# Minibinder design against a Hop2 winged helix protein

A tyrosine on one of the target's strands marks this binding site, offering both an aromatic ring and a hydroxyl group to a partner. The target is the homologous-pairing protein 2 (Hop2) winged helix domain-containing protein from Agaricomycetes, and the binder is a helical 70-residue minibinder.

Target sequence: MSTKPKQEAKVAVLKGQEAEDKVLEYVKKMNRPYGAVDVAANLKGAVPKTATQKILVALAEKGELTQKVYGKTTFFVYNQEKIDSLPPDKIADLKSELAKIEGENKALAAEVKSHSSELAKIKATPTDEEIDRQIADVQKAVW

Starting binder: MSEELDRFKELLEAARNGEMSEDDIEDFIKYAMRVFAKLDIDSPEDQILNYEFWLLFLRILDAIDAARAS

Folding the sequences together gives this model.
Amino acid sequence: MSTKPKQEAKVAVLKGQEAEDKVLEYVKKMNRPYGAVDVAANLKGAVPKTATQKILVALAEKGELTQKVYGKTTFFVYNQEKIDSLPPDKIADLKSELAKIEGENKALAAEVKSHSSELAKIKATPTDEEIDRQIADVQKAVW
Amino acid sequence: MSEELDRFKELLEAARNGEMSEDDIEDFIKYAMRVFAKLDIDSPEDQILNYEFWLLFLRILDAIDAARAS
Repeated sequence: MSTKPKQEAKVAVLKGQEAEDKVLEYVKKMNRPYGAVDVAANLKGAVPKTATQKILVALAEKGELTQKVYGKTTFFVYNQEKIDSLPPDKIADLKSELAKIEGENKALAAEVKSHSSELAKIKATPTDEEIDRQIADVQKAVW
Repeated sequence: MSEELDRFKELLEAARNGEMSEDDIEDFIKYAMRVFAKLDIDSPEDQILNYEFWLLFLRILDAIDAARAS
């Protein structure tokens, strides 16, 4: 009796050169240490674990990756001699993107603050004592 | 993640001082790989953390390799 696998055809299984290219592209892009299990998991089944391990070893034998062994732990990383400066360029791009997002958040926060100020005008113009009392009430509520 | 970065800074100092045992080195590598596995490659914040963690990891590896190499 054949049992149909659960239909989670979100990612096609890659073979041969396509599998090798995918593994290399991923490890090169991430430029950080990986074990075979982690690479396979991050490729979401596009390359099975056993094939991934064989590919990583083969790529290391070709000099595309560096395989390092520290006791019982083995990891693979893109050959750092092939890339001189990519991480600094990537971090500069990410910092620029983060600065843009932070600027957008500041603009949004200012817009929210402006709307809150407009609402305060509508509701009332409290005295200094009333403002102090409101602050004390909020502090007691333990926001 | 910020706690992990603080820990790696401590490990960097230990490696520079030659205070890491063989077991400490293996635990460091396993720990680092688990930290990397938790980072979301599609998150700009996690990509920054990944890069910073990677730089610290490389410096610790360089110190370990220097201490072990003749």

All structures here are computed, and every effect on binding is a judgement drawn from a modelled interface, with nothing measured. Each candidate alters the binder and is compared with the template, meaning the best design so far.

## D to L at position 65

Changing D to L at position 65, on helix 3, makes predicted affinity fall sharply. The aspartate forms a salt bridge with the target's K68 and a hydrogen bond with its Y70. Leucine can do neither, which probably explains why the candidate has no reliable placement.

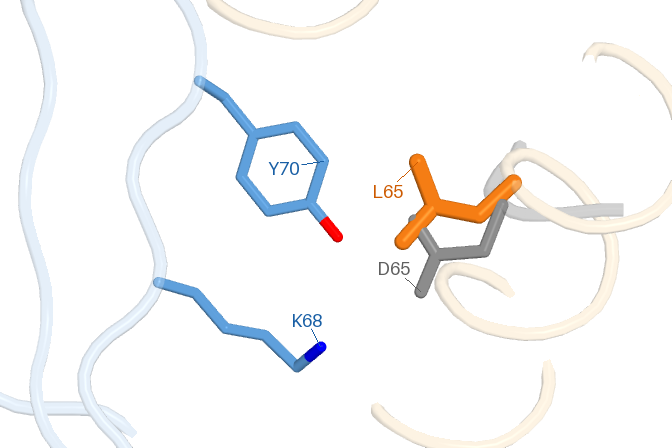
D to L at position 65 on the template's pose beside target K68 and Y70, with the old side chain gray, the new one orange and target residues blue. Throughout, dashed lines are the polar contacts of just the one model drawn; the text goes by what most predictions agree on, which may be fewer bonds.

## Y to S at position 51

With Y to S at position 51, also on helix 3, predicted affinity falls a long way. The tyrosine lies against the target's P87, P88 and I91. Serine is likely too small and polar to cover this nonpolar patch, and the binding mode becomes uncertain.

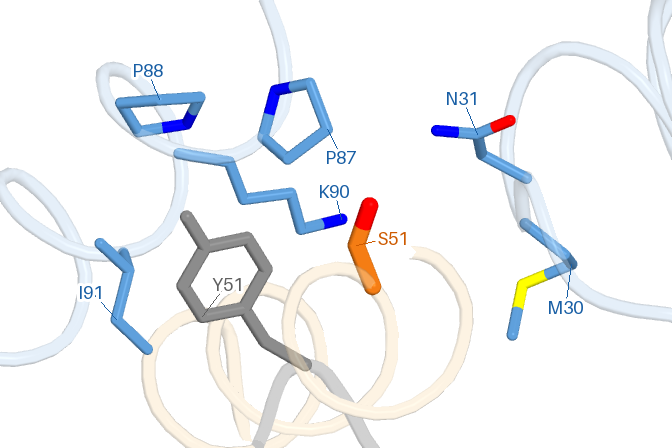
Y to S at position 51, overlaid on the template's pose near target P87, P88 and I91.

## I to F at position 25 and M to Q at position 33

Two helix 2 changes, I to F at position 25 and M to Q at position 33, bring a fall in predicted affinity. In the template, the isoleucine touches the target's Y70 and the methionine meets its Y34 and F75. The candidate cannot be placed with confidence. Added bulk at 25 or added polarity at 33 could be responsible.

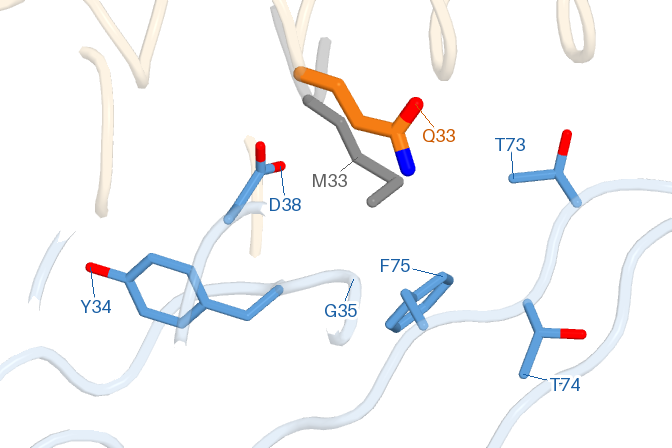
M to Q at position 33, overlaid on the template's pose near target Y34 and F75.

## E to R at position 45

Predicted affinity rises with E to R at position 45, on helix 3. The glutamate has no lasting contact, whereas arginine's long side chain reaches the target's L98. The binder shifts, and its I48 picks up the target's K95. Reach may help, as may reversing the charge near a target helix that carries several glutamates. This candidate becomes the template.

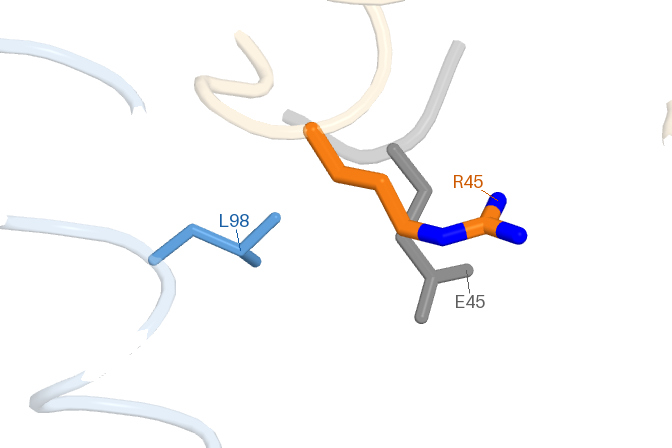
E to R at position 45, with target L98.

## F to Y at position 36

After F to Y at position 36, on helix 2, predicted affinity falls. The phenylalanine rests on the target's R32 and P33, and its backbone hydrogen-bonds to R32. Tyrosine adds only a hydroxyl, yet no dependable pose emerges. That group may be hard to accommodate here.

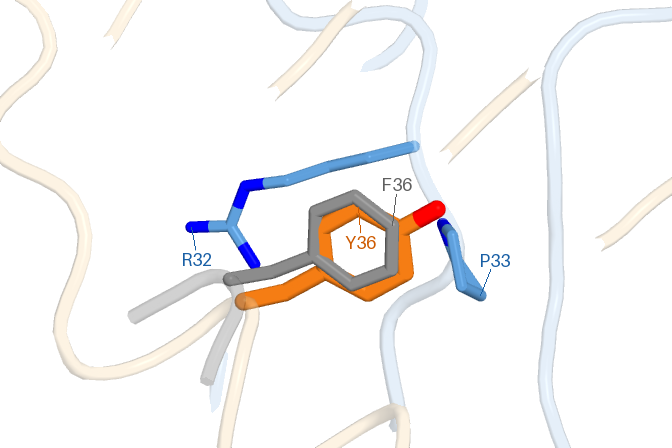
F to Y at position 36, with target R32 and P33.

## F to P at position 57

Changing F to P at position 57 sends predicted affinity steeply down. The ring sits against the target's P33 and F75, and with proline the complex is poorly defined. Proline removes that ring and lacks the backbone NH that a helix needs, so it probably distorts helix 3 as well.

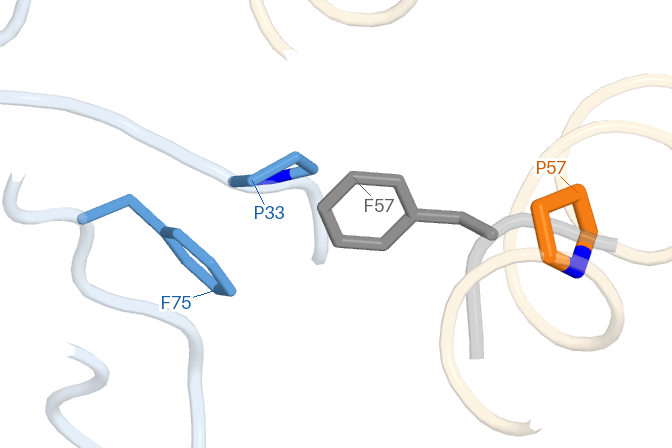
F to P at position 57, overlaid on the template's pose with target P33 and F75.

## K to Y at position 30

For K to Y at position 30, on helix 2, predicted affinity falls. The lysine only grazes the target's T73, but the tyrosine candidate has no trustworthy pose. So light a contact does not explain the loss.

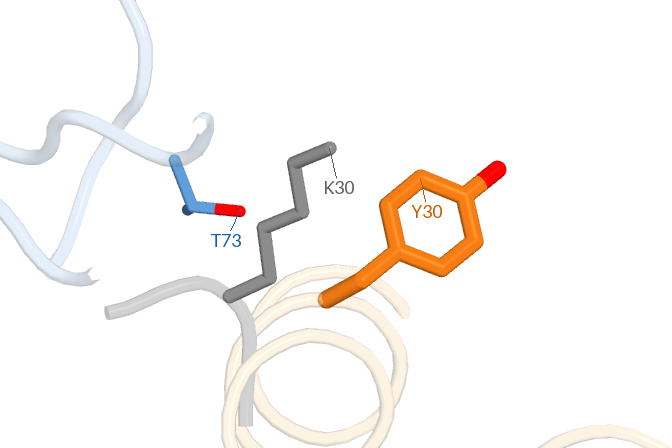
K to Y at position 30, with target T73.

## L to Y at position 39 and D to Y at position 65

Pairing L to Y at position 39, in a loop, with D to Y at position 65 gives a large fall in predicted affinity. In the template, the backbone of binder L39 hydrogen-bonds to the target's R32, while binder D65 touches and hydrogen-bonds to its Y70. The candidate's placement is unresolved. Losing the aspartate again is a plausible cause, though the loop change may contribute.

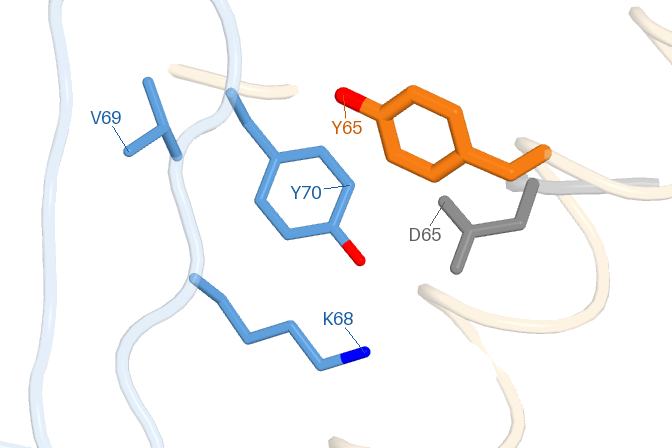
D to Y at position 65, overlaid on the template's pose with target K68 and Y70.

## E to H at position 26

Predicted affinity holds about level with E to H at position 26, on helix 2. The glutamate hydrogen-bonds to the backbone of the target's K72. Histidine instead leans on K72 and hydrogen-bonds to the neighbouring T73, apparently an even trade. The template keeps glutamate.

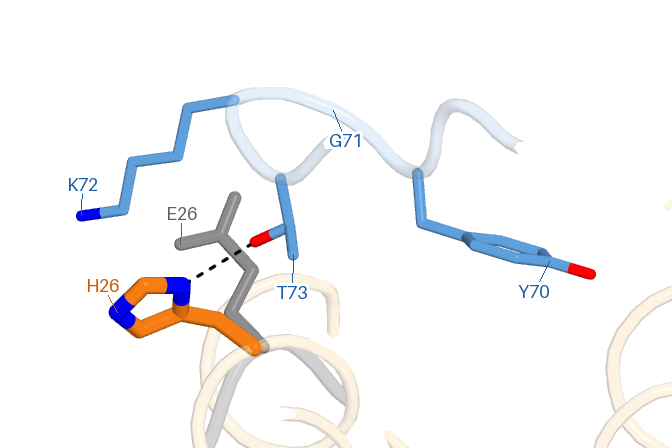
E to H at position 26, with target K72 and T73.

## N to H at position 50

With N to H at position 50, on helix 3, predicted affinity rises sharply. The asparagine hydrogen-bonds to the target's R32. Histidine lies against R32 and bonds to the backbone of the target's N31, while binder F36 and L39 lose their backbone hydrogen bonds to R32. A ring that offers both a flat surface and polar nitrogens seems to suit this loop well enough to outweigh those losses. The candidate is the new template.

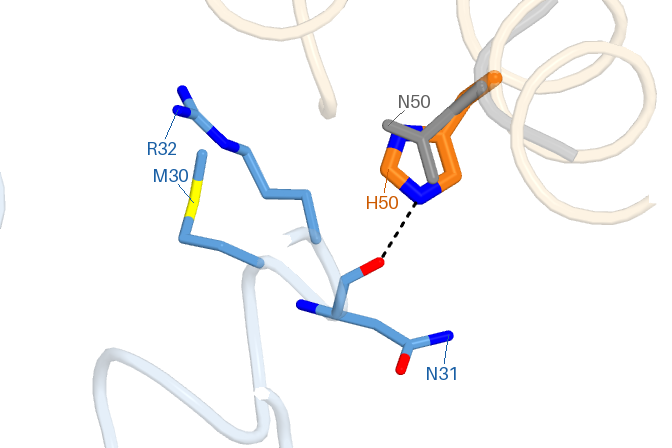
N to H at position 50, with target M30, N31 and R32.

## I to K at position 25

The change of I to K at position 25 makes predicted affinity fall. Lysine still touches the target's Y70, as isoleucine does, but the binder shifts. A flexible, charged side chain is probably a poorer partner for that ring than a compact, nonpolar one.

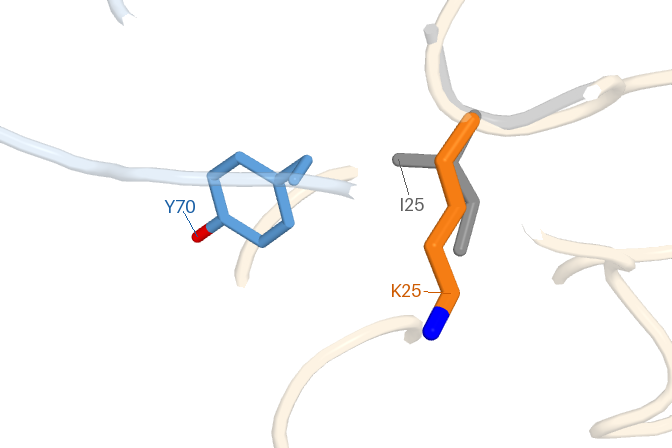
I to K at position 25 beside target Y70, with the template laid onto the new pose.

## H to I at position 50 and F to L at position 57

Predicted affinity falls heavily when H to I at position 50 is combined with F to L at position 57. Isoleucine cannot replace histidine's hydrogen bond to the target's N31 backbone or its flat contact with R32. Leucine offers the target's P33 and F75 less surface than phenylalanine does. No clear pose remains, and either change could be the cause.

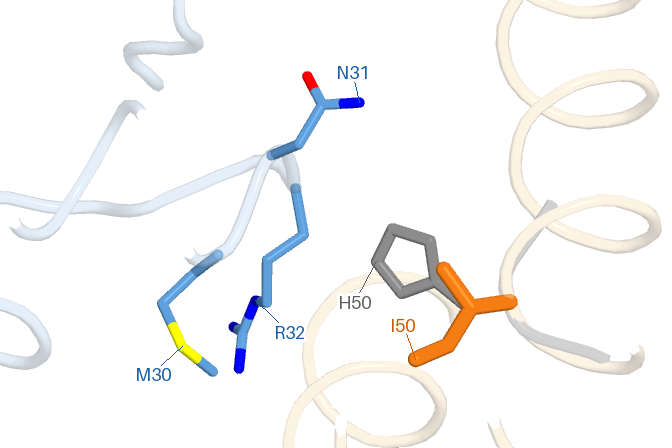
H to I at position 50, overlaid on the template's pose with target M30, N31 and R32.

## Q to T at position 47 and D to L at position 65

Q to T at position 47 and D to L at position 65, both on helix 3, produce a steep fall in predicted affinity. Threonine loses the glutamine's contact with the target's L94. Leucine merely brushes the target's Y70, giving up the hydrogen bond and the salt bridge to K68. Binder R45 also loses a salt bridge to the target's E102. The leucine is the likelier cause, since it is very costly alone in the starting design.

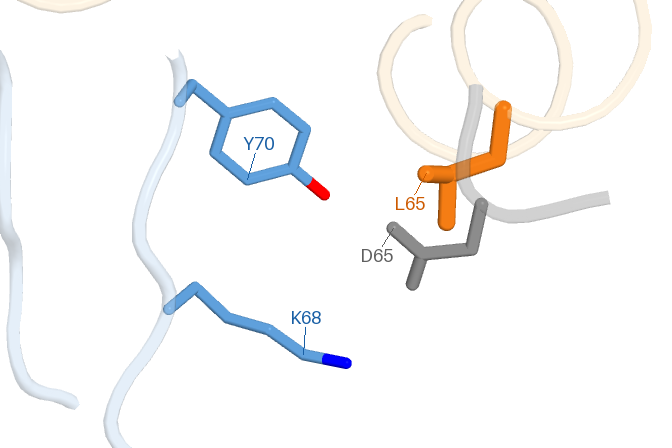
D to L at position 65, with target K68 and Y70.

## L to I at position 12 and W to M at position 54

Together, L to I at position 12 and W to M at position 54 make predicted affinity rise. Position 12, on helix 1, has no stable target contact with either residue. On helix 3, the tryptophan touches the target's P33, V77 and Q80 and hydrogen-bonds to Q80, whereas methionine meets its N31.

Hydrogen bonds appear elsewhere: binder E22 to the target's G71 backbone, binder E26 to its T73, and binder H50 to its M30 backbone. The slimmer methionine may let the binder settle more closely, but neither change is tested alone. Both pass into the template.

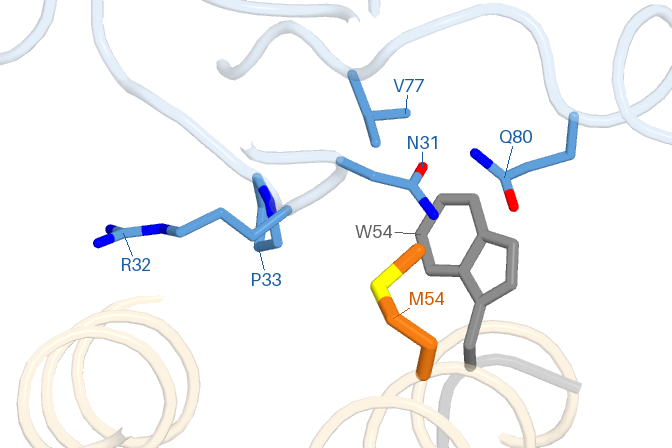
W to M at position 54, with target N31, P33, V77 and Q80.

## P to L at position 44

P to L at position 44, early in helix 3, leaves predicted affinity essentially unchanged. Proline touches the target's E97, and leucine reaches its L98 too. Binder E52 gains a salt bridge with the target's K95. These additions bring no evident benefit, and the proline stays.

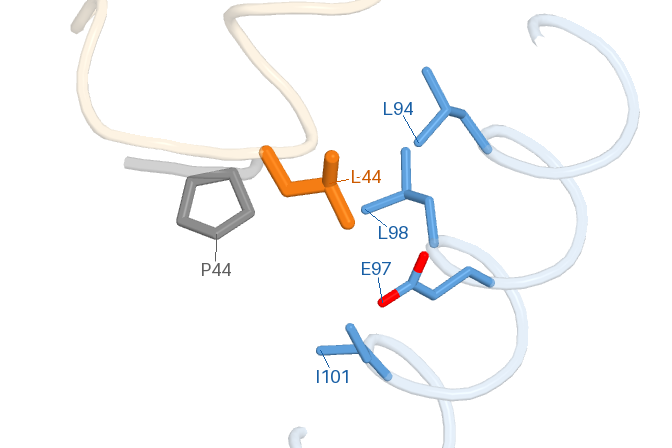
P to L at position 44, with target E97 and L98.

## E to F at position 26

With E to F at position 26, predicted affinity stays about the same. The glutamate now touches the target's Y70, G71 and T73 and hydrogen-bonds to T73, which phenylalanine only skims. Binder E22 also lets go of the target's G71, and binder I29 of its Y70. These contacts appear dispensable, although the template keeps them.

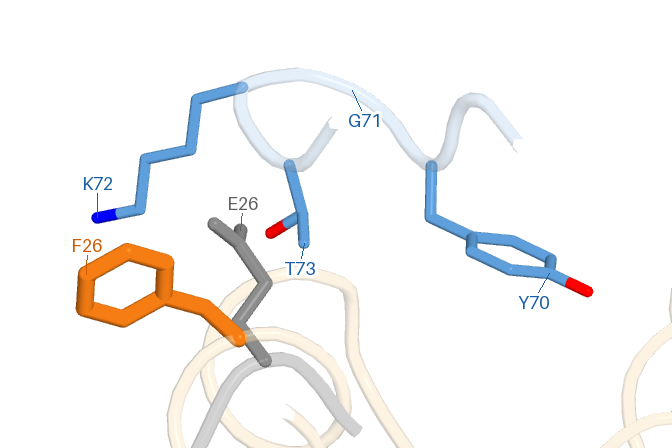
E to F at position 26, with target Y70, G71 and T73.

## K to S at position 38 and I to L at position 41

Predicted affinity scarcely moves with K to S at position 38 and I to L at position 41. Position 38, on helix 2, makes no steady contact either way. In the following loop, leucine keeps the isoleucine's contact with the target's M30 but not with its K29, and binder E26 loses the target's G71. The preserved nonpolar contact may be enough. Neither change is adopted.

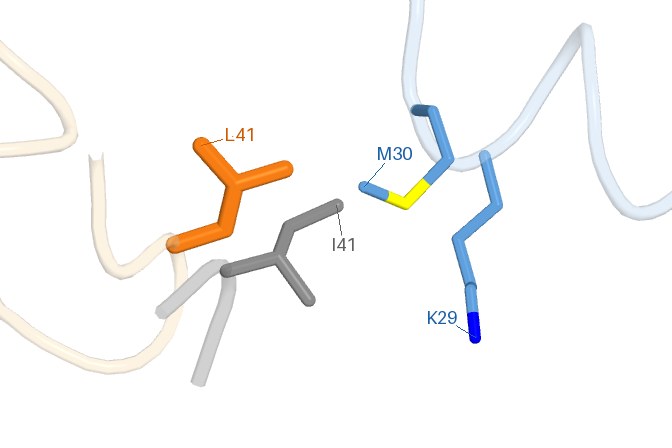
I to L at position 41, with target K29 and M30.

## A to V at position 37 and L to M at position 61

Combining A to V at position 37 with L to M at position 61 keeps predicted affinity roughly steady. On helix 2, valine is as marginal a partner for the target's R32 as alanine. On helix 3, methionine covers the target's Y70 and F75 as leucine does, and binder M54 gains a contact with R32. The chemistry is largely preserved, and the template stands.

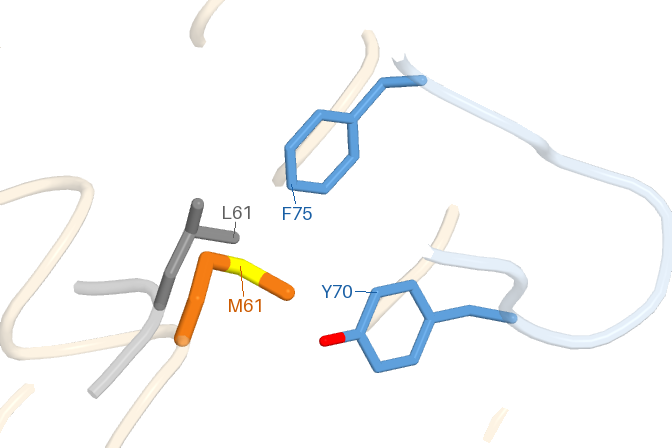
L to M at position 61, with target Y70 and F75.

## The resulting design and what the target wants

The best design carries L to I at position 12, E to R at 45, N to H at 50 and W to M at 54. Its predicted affinity is far above that of the start, and its interface is modelled with confidence.

Final binder: MSEELDRFKELIEAARNGEMSEDDIEDFIKYAMRVFAKLDIDSPRDQILHYEFMLLFLRILDAIDAARAS

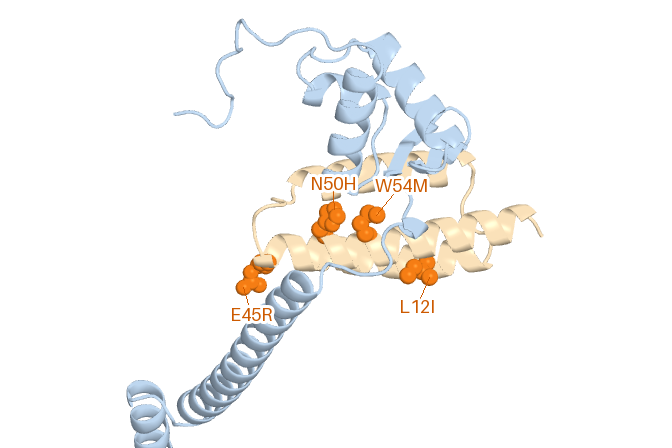
The final complex, with the target pale blue, the binder pale orange and side chains that differ from the start as orange spheres.

The predictions favor nonpolar cover for the target's Y70, F75 and P33, supplied by binder I25, I29, M33, F36, F57, L61 and I64. Beside that patch, they favor aspartate at binder position 65 to engage the target's K68 and Y70. At the target's M30 to R32 loop, they favor histidine at binder position 50, which bonds to the backbone, with methionine at 54 supported only as part of a pair.

Binder P44 and I48 meet the target helix bearing L94, E97 and L98. Arginine is preferred to glutamate at binder position 45, and tyrosine to serine at 51, though both are compared in the starting design and neither is among the final pose's main contacts. Position 26 tolerates quite different side chains, and 44 accepts leucine.

The predictions argue against removing the acid at binder position 65, placing lysine at 25 or tyrosine at 30 or 36, and putting proline at 57 in the middle of helix 3.